Engineer: The target is mouse WD repeat-containing protein 54 (Wdr54), and the site of interest is a short helix with the strands and loops beside it. The binder is a nanobody.

Target sequence: MFRRERSIPLRSSAAALSNNLSVLQLPARDLTHFGVVHGPSAQLLSAAPEGVPLAQRQLHVKEGAGVSPPLITQVHWCVLPFRVLLVLTSHRGIQMYESDGSVMVYWHALDSGDASSVQAMFARGIAASVHFICVGTCSGRVLVFDIPAKGPNIVLSEELAGHQTPITDIATERAQGQDGVADMVTADDSGVLCVWRSGPEFTLLTRIPGFGVPCPSVQLWQGIVAAGYGNGQVRLYDASTGALHVQISAHARTISALDLAPEVGKLLSAAEDTFVHIWKLNRNPESGSIEVEHCHGECISDTQVCGARFCDPLGSSFAVTGYDLAEILRFGTV

Starting nanobody: EVQLLESGGGEVQPGGSLRLSCAASGFTFSSYDISWYRQAPGKQREWVSTIRSGGRTNYAESVKGRFTISRDNAKNTLYLQMSSLRAEDTAVYYCAAYSDYWSLSYDYWGQGTLVTVKP

Predicted structure:
Amino acid sequence: MFRRERSIPLRSSAAALSNNLSVLQLPARDLTHFGVVHGPSAQLLSAAPEGVPLAQRQLHVKEGAGVSPPLITQVHWCVLPFRVLLVLTSHRGIQMYESDGSVMVYWHALDSGDASSVQAMFARGIAASVHFICVGTCSGRVLVFDIPAKGPNIVLSEELAGHQTPITDIATERAQGQDGVADMVTADDSGVLCVWRSGPEFTLLTRIPGFGVPCPSVQLWQGIVAAGYGNGQVRLYDASTGALHVQISAHARTISALDLAPEVGKLLSAAEDTFVHIWKLNRNPESGSIEVEHCHGECISDTQVCGARFCDPLGSSFAVTGYDLAEILRFGTV
Amino acid sequence: EVQLLESGGGEVQPGGSLRLSCAASGFTFSSYDISWYRQAPGKQREWVSTIRSGGRTNYAESVKGRFTISRDNAKNTLYLQMSSLRAEDTAVYYCAAYSDYWSLSYDYWGQGTLVTVKP
């Protein structure tokens, strides 16, 4: 059973963006870092488990000569085997920082074109896959950056083609990995999903067609693709075959966040309908079918949820951001 | 020069107690979060306990109720009181300090002190 705990104040409210909460769990330090976007700024907060704020920092979209608006789409801590980078995506490009946000180590401009295109350009969707950071774009291309163990020598090594509409979210396999290989799922505004395997080149394993509804948020765990859709459905697919196993009318409105507690197989879904639900995922050992059980429902008083994340791998606590809400709400088990 | 020097290790019977110390110098000890880590032979280094600059403590699940971390800012010294010791507590114990809430890597590490819990 979850109950409300101390909230963490924000200097600015969360913007109405899907996946607008990033979490870096630091259990050895008894700390959690939070990232929340509002317009041209991302707020970074460091807090104790009781919700006591200890430090804060702000990041800003890079100044430039282009006409693109200075709007951030996401911030995310990318945990690699040898370093952690904080990645910020925006209408101007991709900014990568040391994990504390103090030093920008890499900048990738999106379309500094002369025509100063009236078409919106943006990056959206961020995940780490082995030693790569993958970032989605509005064209449906996914940019793959090769990240060195130290220093700023980051290289755009590959572009993945599998989508024809803007990328909404990217997620890497949450289960324990193997020998420098990780599977990754990408999602787009048409609801198409692609499952990739990392390697010398990324390989497309599975393509799951859309059904006319955007897919703002995805997760991948033990070969299960969990997808949250603009119509409030949660769908669970087998990652290797693309087969739909479970379809849940989980929410009345757009799902804006999914997260997973990998040690216990719990899925969190959150939506503009003001609800957060927690589900338990399993596979039937005889048939291999994916099964789901509802564990918890939480009503977030009068706000559209923008982001929701577990704060620990066991799913014992989670945090929530809401549109125009100037605090991060926190919930924990007894 | 910054130094963290562990002491107090030794051999002990199961169920016994030991008190480890970590003497710090060369930095403002009272401003740092300080942790104990341990590394058993052939295993990766694992977190044991942390005490913050403000005094709040936390512990790995494997040692809760048996180990107590404390600090004496006047003496620039970190302590780990270990009780109800078990064979699986056998390891080299290290202290480590963070300079900043945002840092993911420890600024300073000690050389370690060996604790052996005899079967």

Analyst: The helix spans target Pro27 to Arg29, and its surroundings mix hydrophobic and charged residues. Every structure and binding outcome here is computed, and none is measured. Numbering runs sequentially along each chain, without an antibody scheme. The starting nanobody has no reliable predicted pose. It is our first reference, meaning the best design so far, on which each new design is built.

Engineer: Is the D33E/R56S variant predicted to bind the target more strongly?

Analyst: No, it appears equally poor. The binder's acid at position 33 in CDR1 gets longer, and position 56 in CDR2 loses its positive charge. The nanobody still finds no dependable placement, so there are no contacts to compare.

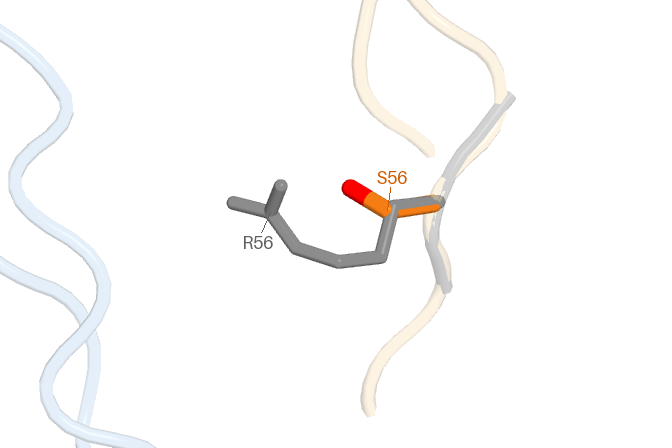
R56S is shown with the old binder laid onto the new pose, the old side chain gray and the new one orange; target residues, blue in close-ups, are too distant to draw here. Each close-up shows one of several predicted models, with close polar atoms joined by dashes; a bond that most other predictions lack is treated as absent in the text.

Engineer: Explain what R56S/S105G does to binding.

Analyst: It leaves predicted binding just as poor. The same CDR2 serine now comes with a glycine in CDR3, which generally loosens a loop. No trustworthy pose emerges, and the start remains the reference.

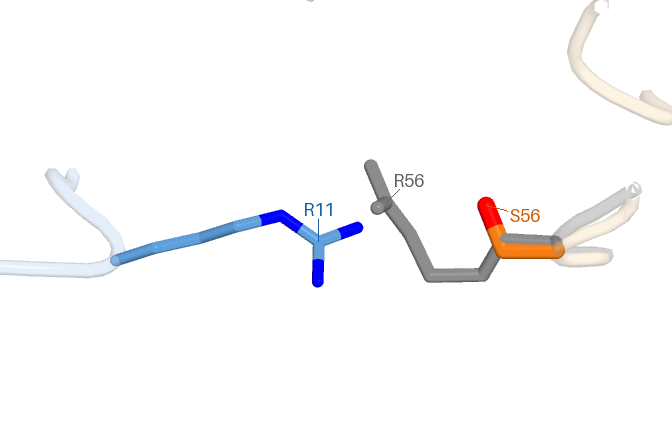
R56S is shown near target Arg11, with the old binder laid onto the new pose.

Engineer: If you tried N58Y, what would you anticipate for binding?

Analyst: Essentially no change in the prediction. A small amide in CDR2 becomes a large aromatic ring, but the binder's placement stays uncertain, so the substitution is dropped.

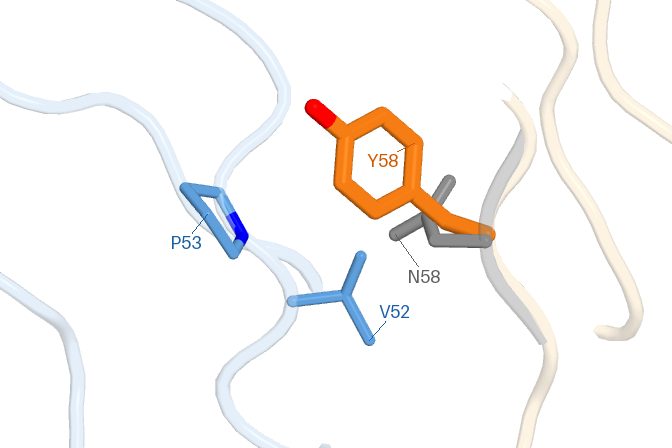
N58Y is shown near target Val52 and Pro53, with the old binder laid onto the new pose.

Engineer: Is D33E/R56K/A97R/Y106T an upgrade?

Analyst: Yes, a large predicted upgrade, and it becomes the reference. A defined pose appears, with binder Glu33 forming a salt bridge to target Arg29, and binder Lys56 pairing with target Asp30 and Glu50. In CDR3, Arg97 and Thr106 make no lasting contact with the target.

Glutamate's extra reach may help it meet the arginine, but D33E brings no gain when paired with R56S. The CDR3 substitutions could also act through loop shape, so no single change can take the credit.

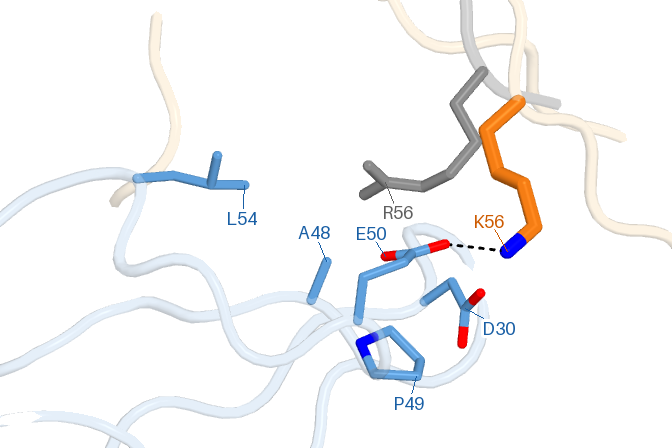
R56K is shown with target Asp30, Ala48, Pro49, Glu50 and Leu54.

Engineer: I'm worried K56Y/Y98H/Y108H might wreck binding. Should I be?

Analyst: Yes, binding is predicted to worsen sharply, and the pose becomes unreliable. Tyrosine cannot reproduce the salt bridges of binder Lys56. In CDR3, histidine offers a smaller ring than Tyr98, which lies against target Arg29, while binder Tyr108 has no stable contact to lose. The first two substitutions are the likelier causes, though their effects cannot be separated. The reference stays.

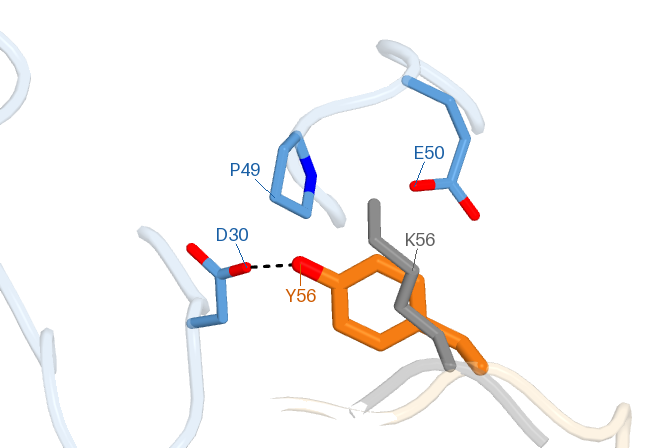
K56Y is shown with target Asp30, Pro49 and Glu50.

Engineer: Is the R52Y variant predicted to bind more strongly?

Analyst: No, it is predicted to bind more weakly. Arg52 in CDR2 hydrogen-bonds to the backbone of target Arg29 and Asp30 and rests against Leu31. Tyrosine instead bonds to the backbone of target Ala28 and leans on Arg29 and Asp30.

Its neighbours change too. Binder Trp47 loses its packing with target Ala28, and binder Asn58 its bond to the target's Pro27 backbone. Binder Lys56 gains packing against target Asp30 but gives up the bridge to Glu50. The rigid ring probably fits this edge less well than a flexible arginine, so Arg52 stays.

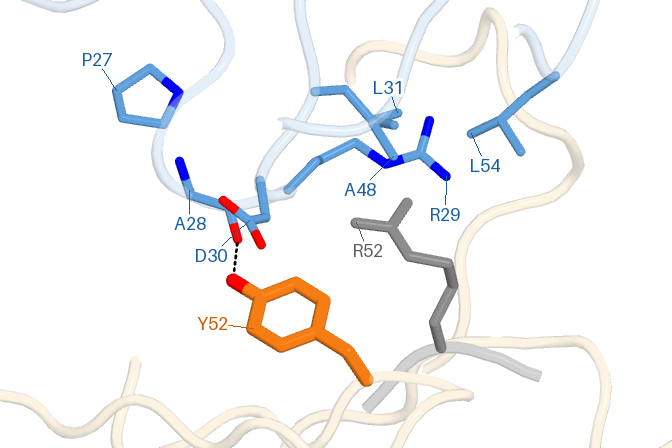
R52Y is shown with target Pro27 through Leu31, Ala48 and Leu54.

Engineer: Explain what K56H does to binding.

Analyst: It greatly enhances predicted binding and gives us a new reference. Lysine's salt bridges to target Asp30 and Glu50 give way to a histidine that both hydrogen-bonds to Asp30 and packs against it. Binder Asn58 also gains a bond to the backbone of target Ala28.

This substitution comes alone, so the gain belongs to it. A compact polar ring may seat CDR2 more snugly against the helix than a long, mobile lysine does.

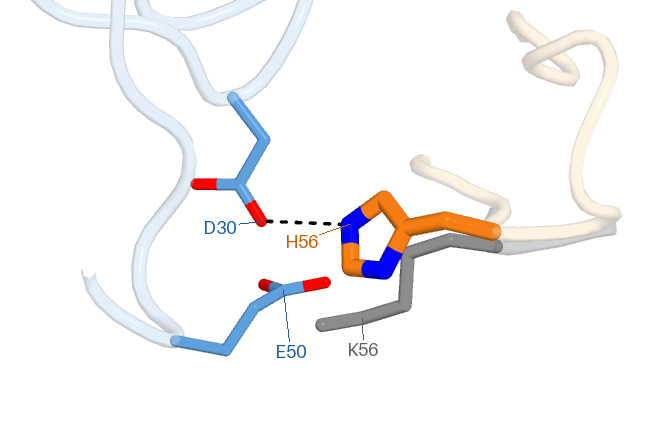
K56H is shown with target Asp30 and Glu50.

Engineer: What outcome would you anticipate from H56R/S99P?

Analyst: A decline in predicted binding. Binder Arg56 restores salt bridges to target Asp30 and Glu50 and touches Pro49, but binder Leu104 loses contact with target Leu24. Position 99 in CDR3 has no consistent target contact as serine or proline, although proline could distort the loop. The result fits the idea that shape matters more than charge at binder position 56, but the proline may share the blame. Neither is kept.

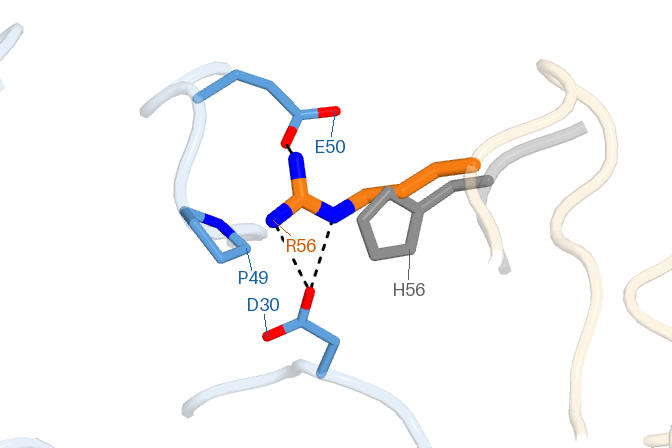
H56R is shown with target Asp30, Pro49 and Glu50.

Engineer: Is L104F/Y108H an upgrade?

Analyst: No, a predicted downgrade. Leu104 in CDR3 sits in a largely hydrophobic patch formed by target Leu24, Leu26, Val84 and Ser99. Phenylalanine keeps those partners and also reaches target His33 and Trp77, while binder position 108 stays out of steady contact.

Binder Asn58 gains a hydrogen bond to target Asp30, and binder Trp102 a backbone hydrogen bond with target His33. However, the binder's Asp100 now lies close to the target's Asp100. That repulsion, or crowding by the larger ring, may outweigh the added contacts. The reference holds.

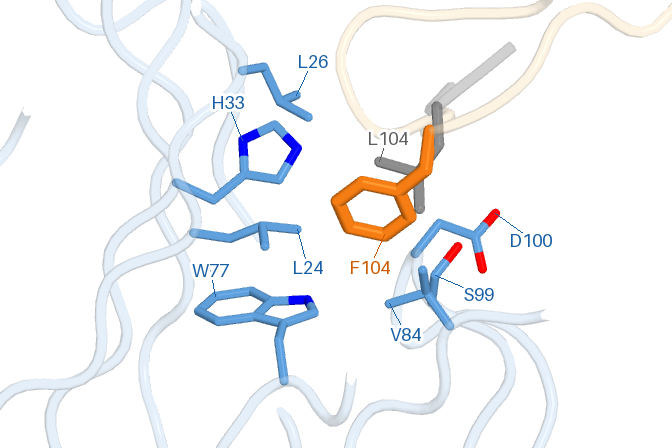
L104F is shown with target Leu24, Leu26, His33, Trp77, Val84, Ser99 and Asp100.

Engineer: Should I worry that Y98Q/S103D might wreck binding?

Analyst: Yes, predicted binding is far worse, with no dependable pose. Both CDR3 residues engage target Arg29 in the reference, Tyr98 by packing and Ser103 through a backbone hydrogen bond. An aspartate near arginine sounds attractive, but it could disturb the loop, and glutamine removes an aromatic face suited to arginine's flat, charged end. Either could be responsible, and both are discarded.

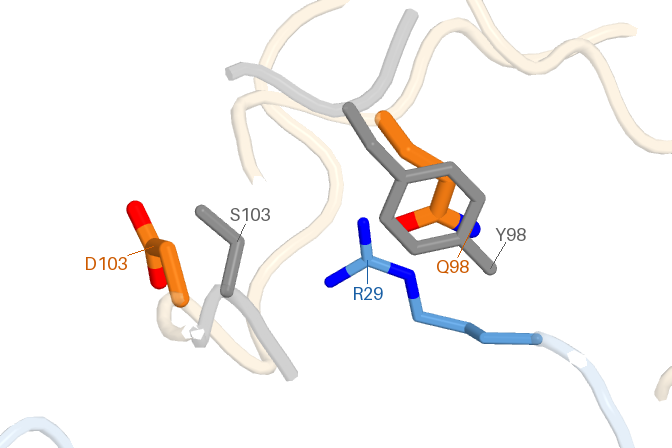
S103D and Y98Q are shown with target Arg29.

Engineer: Is the T50H/S105E/T106M/Y108H variant predicted to bind more strongly?

Analyst: Yes, though the predicted gain is slight, and it becomes the reference. Thr50 in CDR2 only grazes target Ala28, whereas histidine lies against Arg29. The three CDR3 positions have no persistent target contact before or after. Extra packing around the arginine is a plausible explanation, but this design does not isolate it.

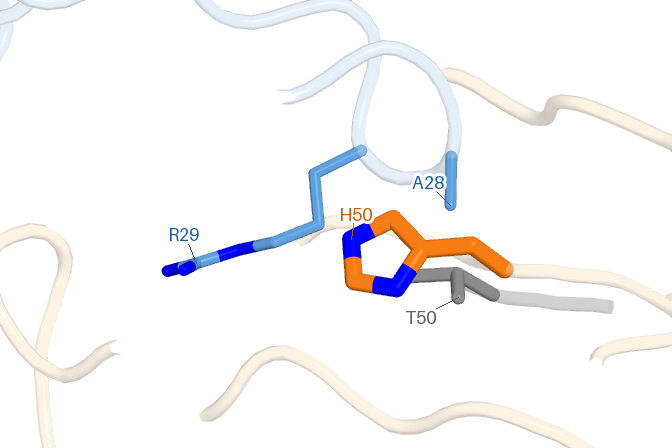
T50H is shown with target Ala28 and Arg29.

Engineer: Explain what H50Q does to binding.

Analyst: It severely impairs predicted binding. Histidine's packing against target Arg29 is replaced by glancing contact with Ala28, Arg29 and Asp30. Binder Arg52 moves its salt bridge from target Glu50 to Asp30 and packs there, and binder Trp47 gains a bond to the target's Ala28 backbone. Meanwhile, binder Asn58 loses its bond to that backbone, and binder Leu104 loses target Leu24.

Glutamine seems to unsettle the surrounding interface. Since earlier references manage with threonine, the trouble may be glutamine's own fit as well as the missing ring. His50 stays.

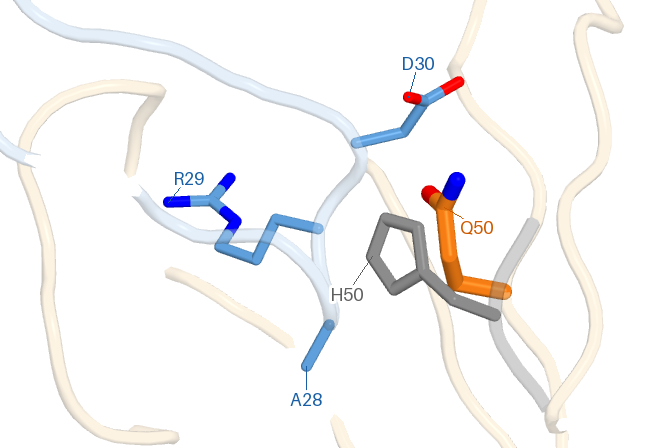
H50Q is shown with target Ala28, Arg29 and Asp30.

Engineer: If you tried I34M/H108V, what would you anticipate?

Analyst: Essentially no change in predicted binding. Neither position 34 in CDR1 nor position 108 in CDR3 steadily engages the target with either side chain, which probably explains the tolerance. The reference is unchanged.

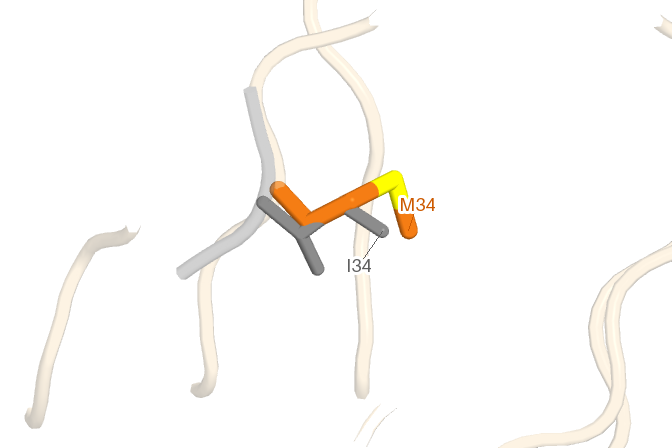
I34M is shown, with no target residue close enough to draw.

Engineer: Is H50T/L104M an upgrade?

Analyst: No, a large predicted downgrade. Threonine at binder position 50 gives up the packing against target Arg29. Binder Met104 touches the same target residues as leucine does, while binder Arg52 loses its bridge to target Glu50 and gains contact with Leu54.

The design that introduces His50 gains only slightly, so the contacts do not fully explain a drop this large. Methionine's greater flexibility may add a cost. Neither substitution is carried forward.

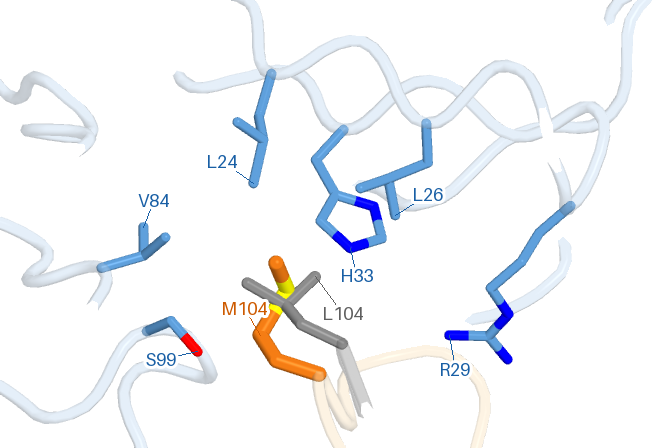
L104M is shown with target Leu24, Leu26, Arg29, His33, Val84 and Ser99.

Engineer: I'm worried about N58S/Y98Q/Y101M. Should I be?

Analyst: Yes, binding is predicted to fall steeply, and the binder no longer has a settled placement. In the reference, Asn58 in CDR2 bonds to the backbone of target Pro27 and Ala28, which serine may be too short to reach. In CDR3, Tyr98 lies against target Arg29, and Tyr101 makes a backbone hydrogen bond with that arginine while resting on target Leu54. Removing both rings probably weakens this packing, but the blame cannot be divided. The reference stands.

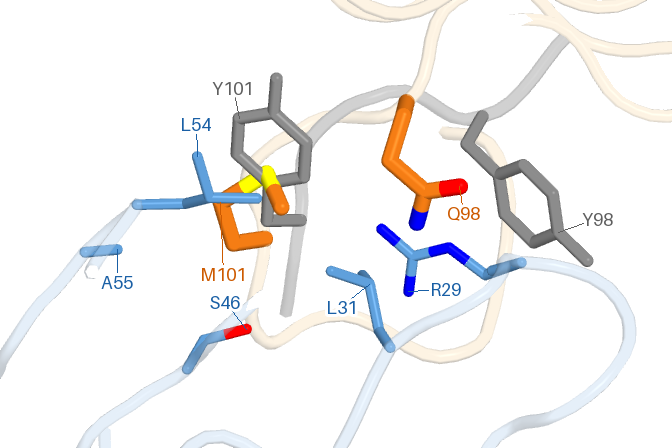
Y101M and Y98Q are shown with target Arg29, Leu31, Ser46, Leu54 and Ala55.

Engineer: Which design is best overall?

Analyst: The current reference, which carries D33E/T50H/R56H/A97R/S105E/T106M/Y108H relative to the start. Its predicted binding is far better, and its interface is modelled with confidence.

Final nanobody: EVQLLESGGGEVQPGGSLRLSCAASGFTFSSYEISWYRQAPGKQREWVSHIRSGGHTNYAESVKGRFTISRDNAKNTLYLQMSSLRAEDTAVYYCARYSDYWSLEMDHWGQGTLVTVKP

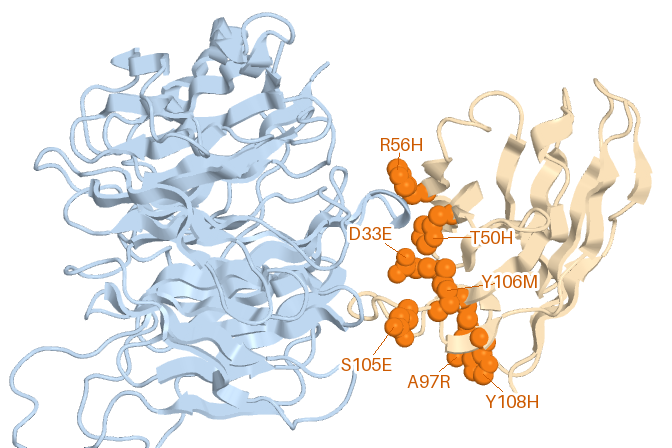
The whole final complex is shown with the target pale blue, the binder pale orange and the side chains that differ from the start as orange spheres.

Engineer: What does this target want from a binder?

Analyst: The predictions favor surrounding target Arg29. The binder does this with an acid at Glu33, rings at His50 and Tyr98, and backbone hydrogen bonds from Asp100, Tyr101 and Ser103.

Alongside, they favor well-fitted polar side chains in CDR2. Binder Arg52 holds the target backbone and Glu50, and binder Asn58 bonds to the helix backbone. At binder position 56, a histidine against target Asp30 is preferred to lysine.

Hydrophobic packing completes the modelled interface. Binder Leu104 sits against target Leu24, Leu26 and Val84, and framework Trp47 covers target Ala28. Binder Trp102 spreads across target His33, Leu44 to Ser46, Ala55 to Arg57 and Asp100, though no substitution tests either tryptophan.

The clearest things to avoid in the binder are tyrosine at 52 and glutamine at 50. Designs that replace Tyr98 or Leu104 also fare worse, although always with other substitutions present. Added contacts or salt bridges do not guarantee a gain, and the predictions favor keeping the fit around target Arg29 and Asp30 intact.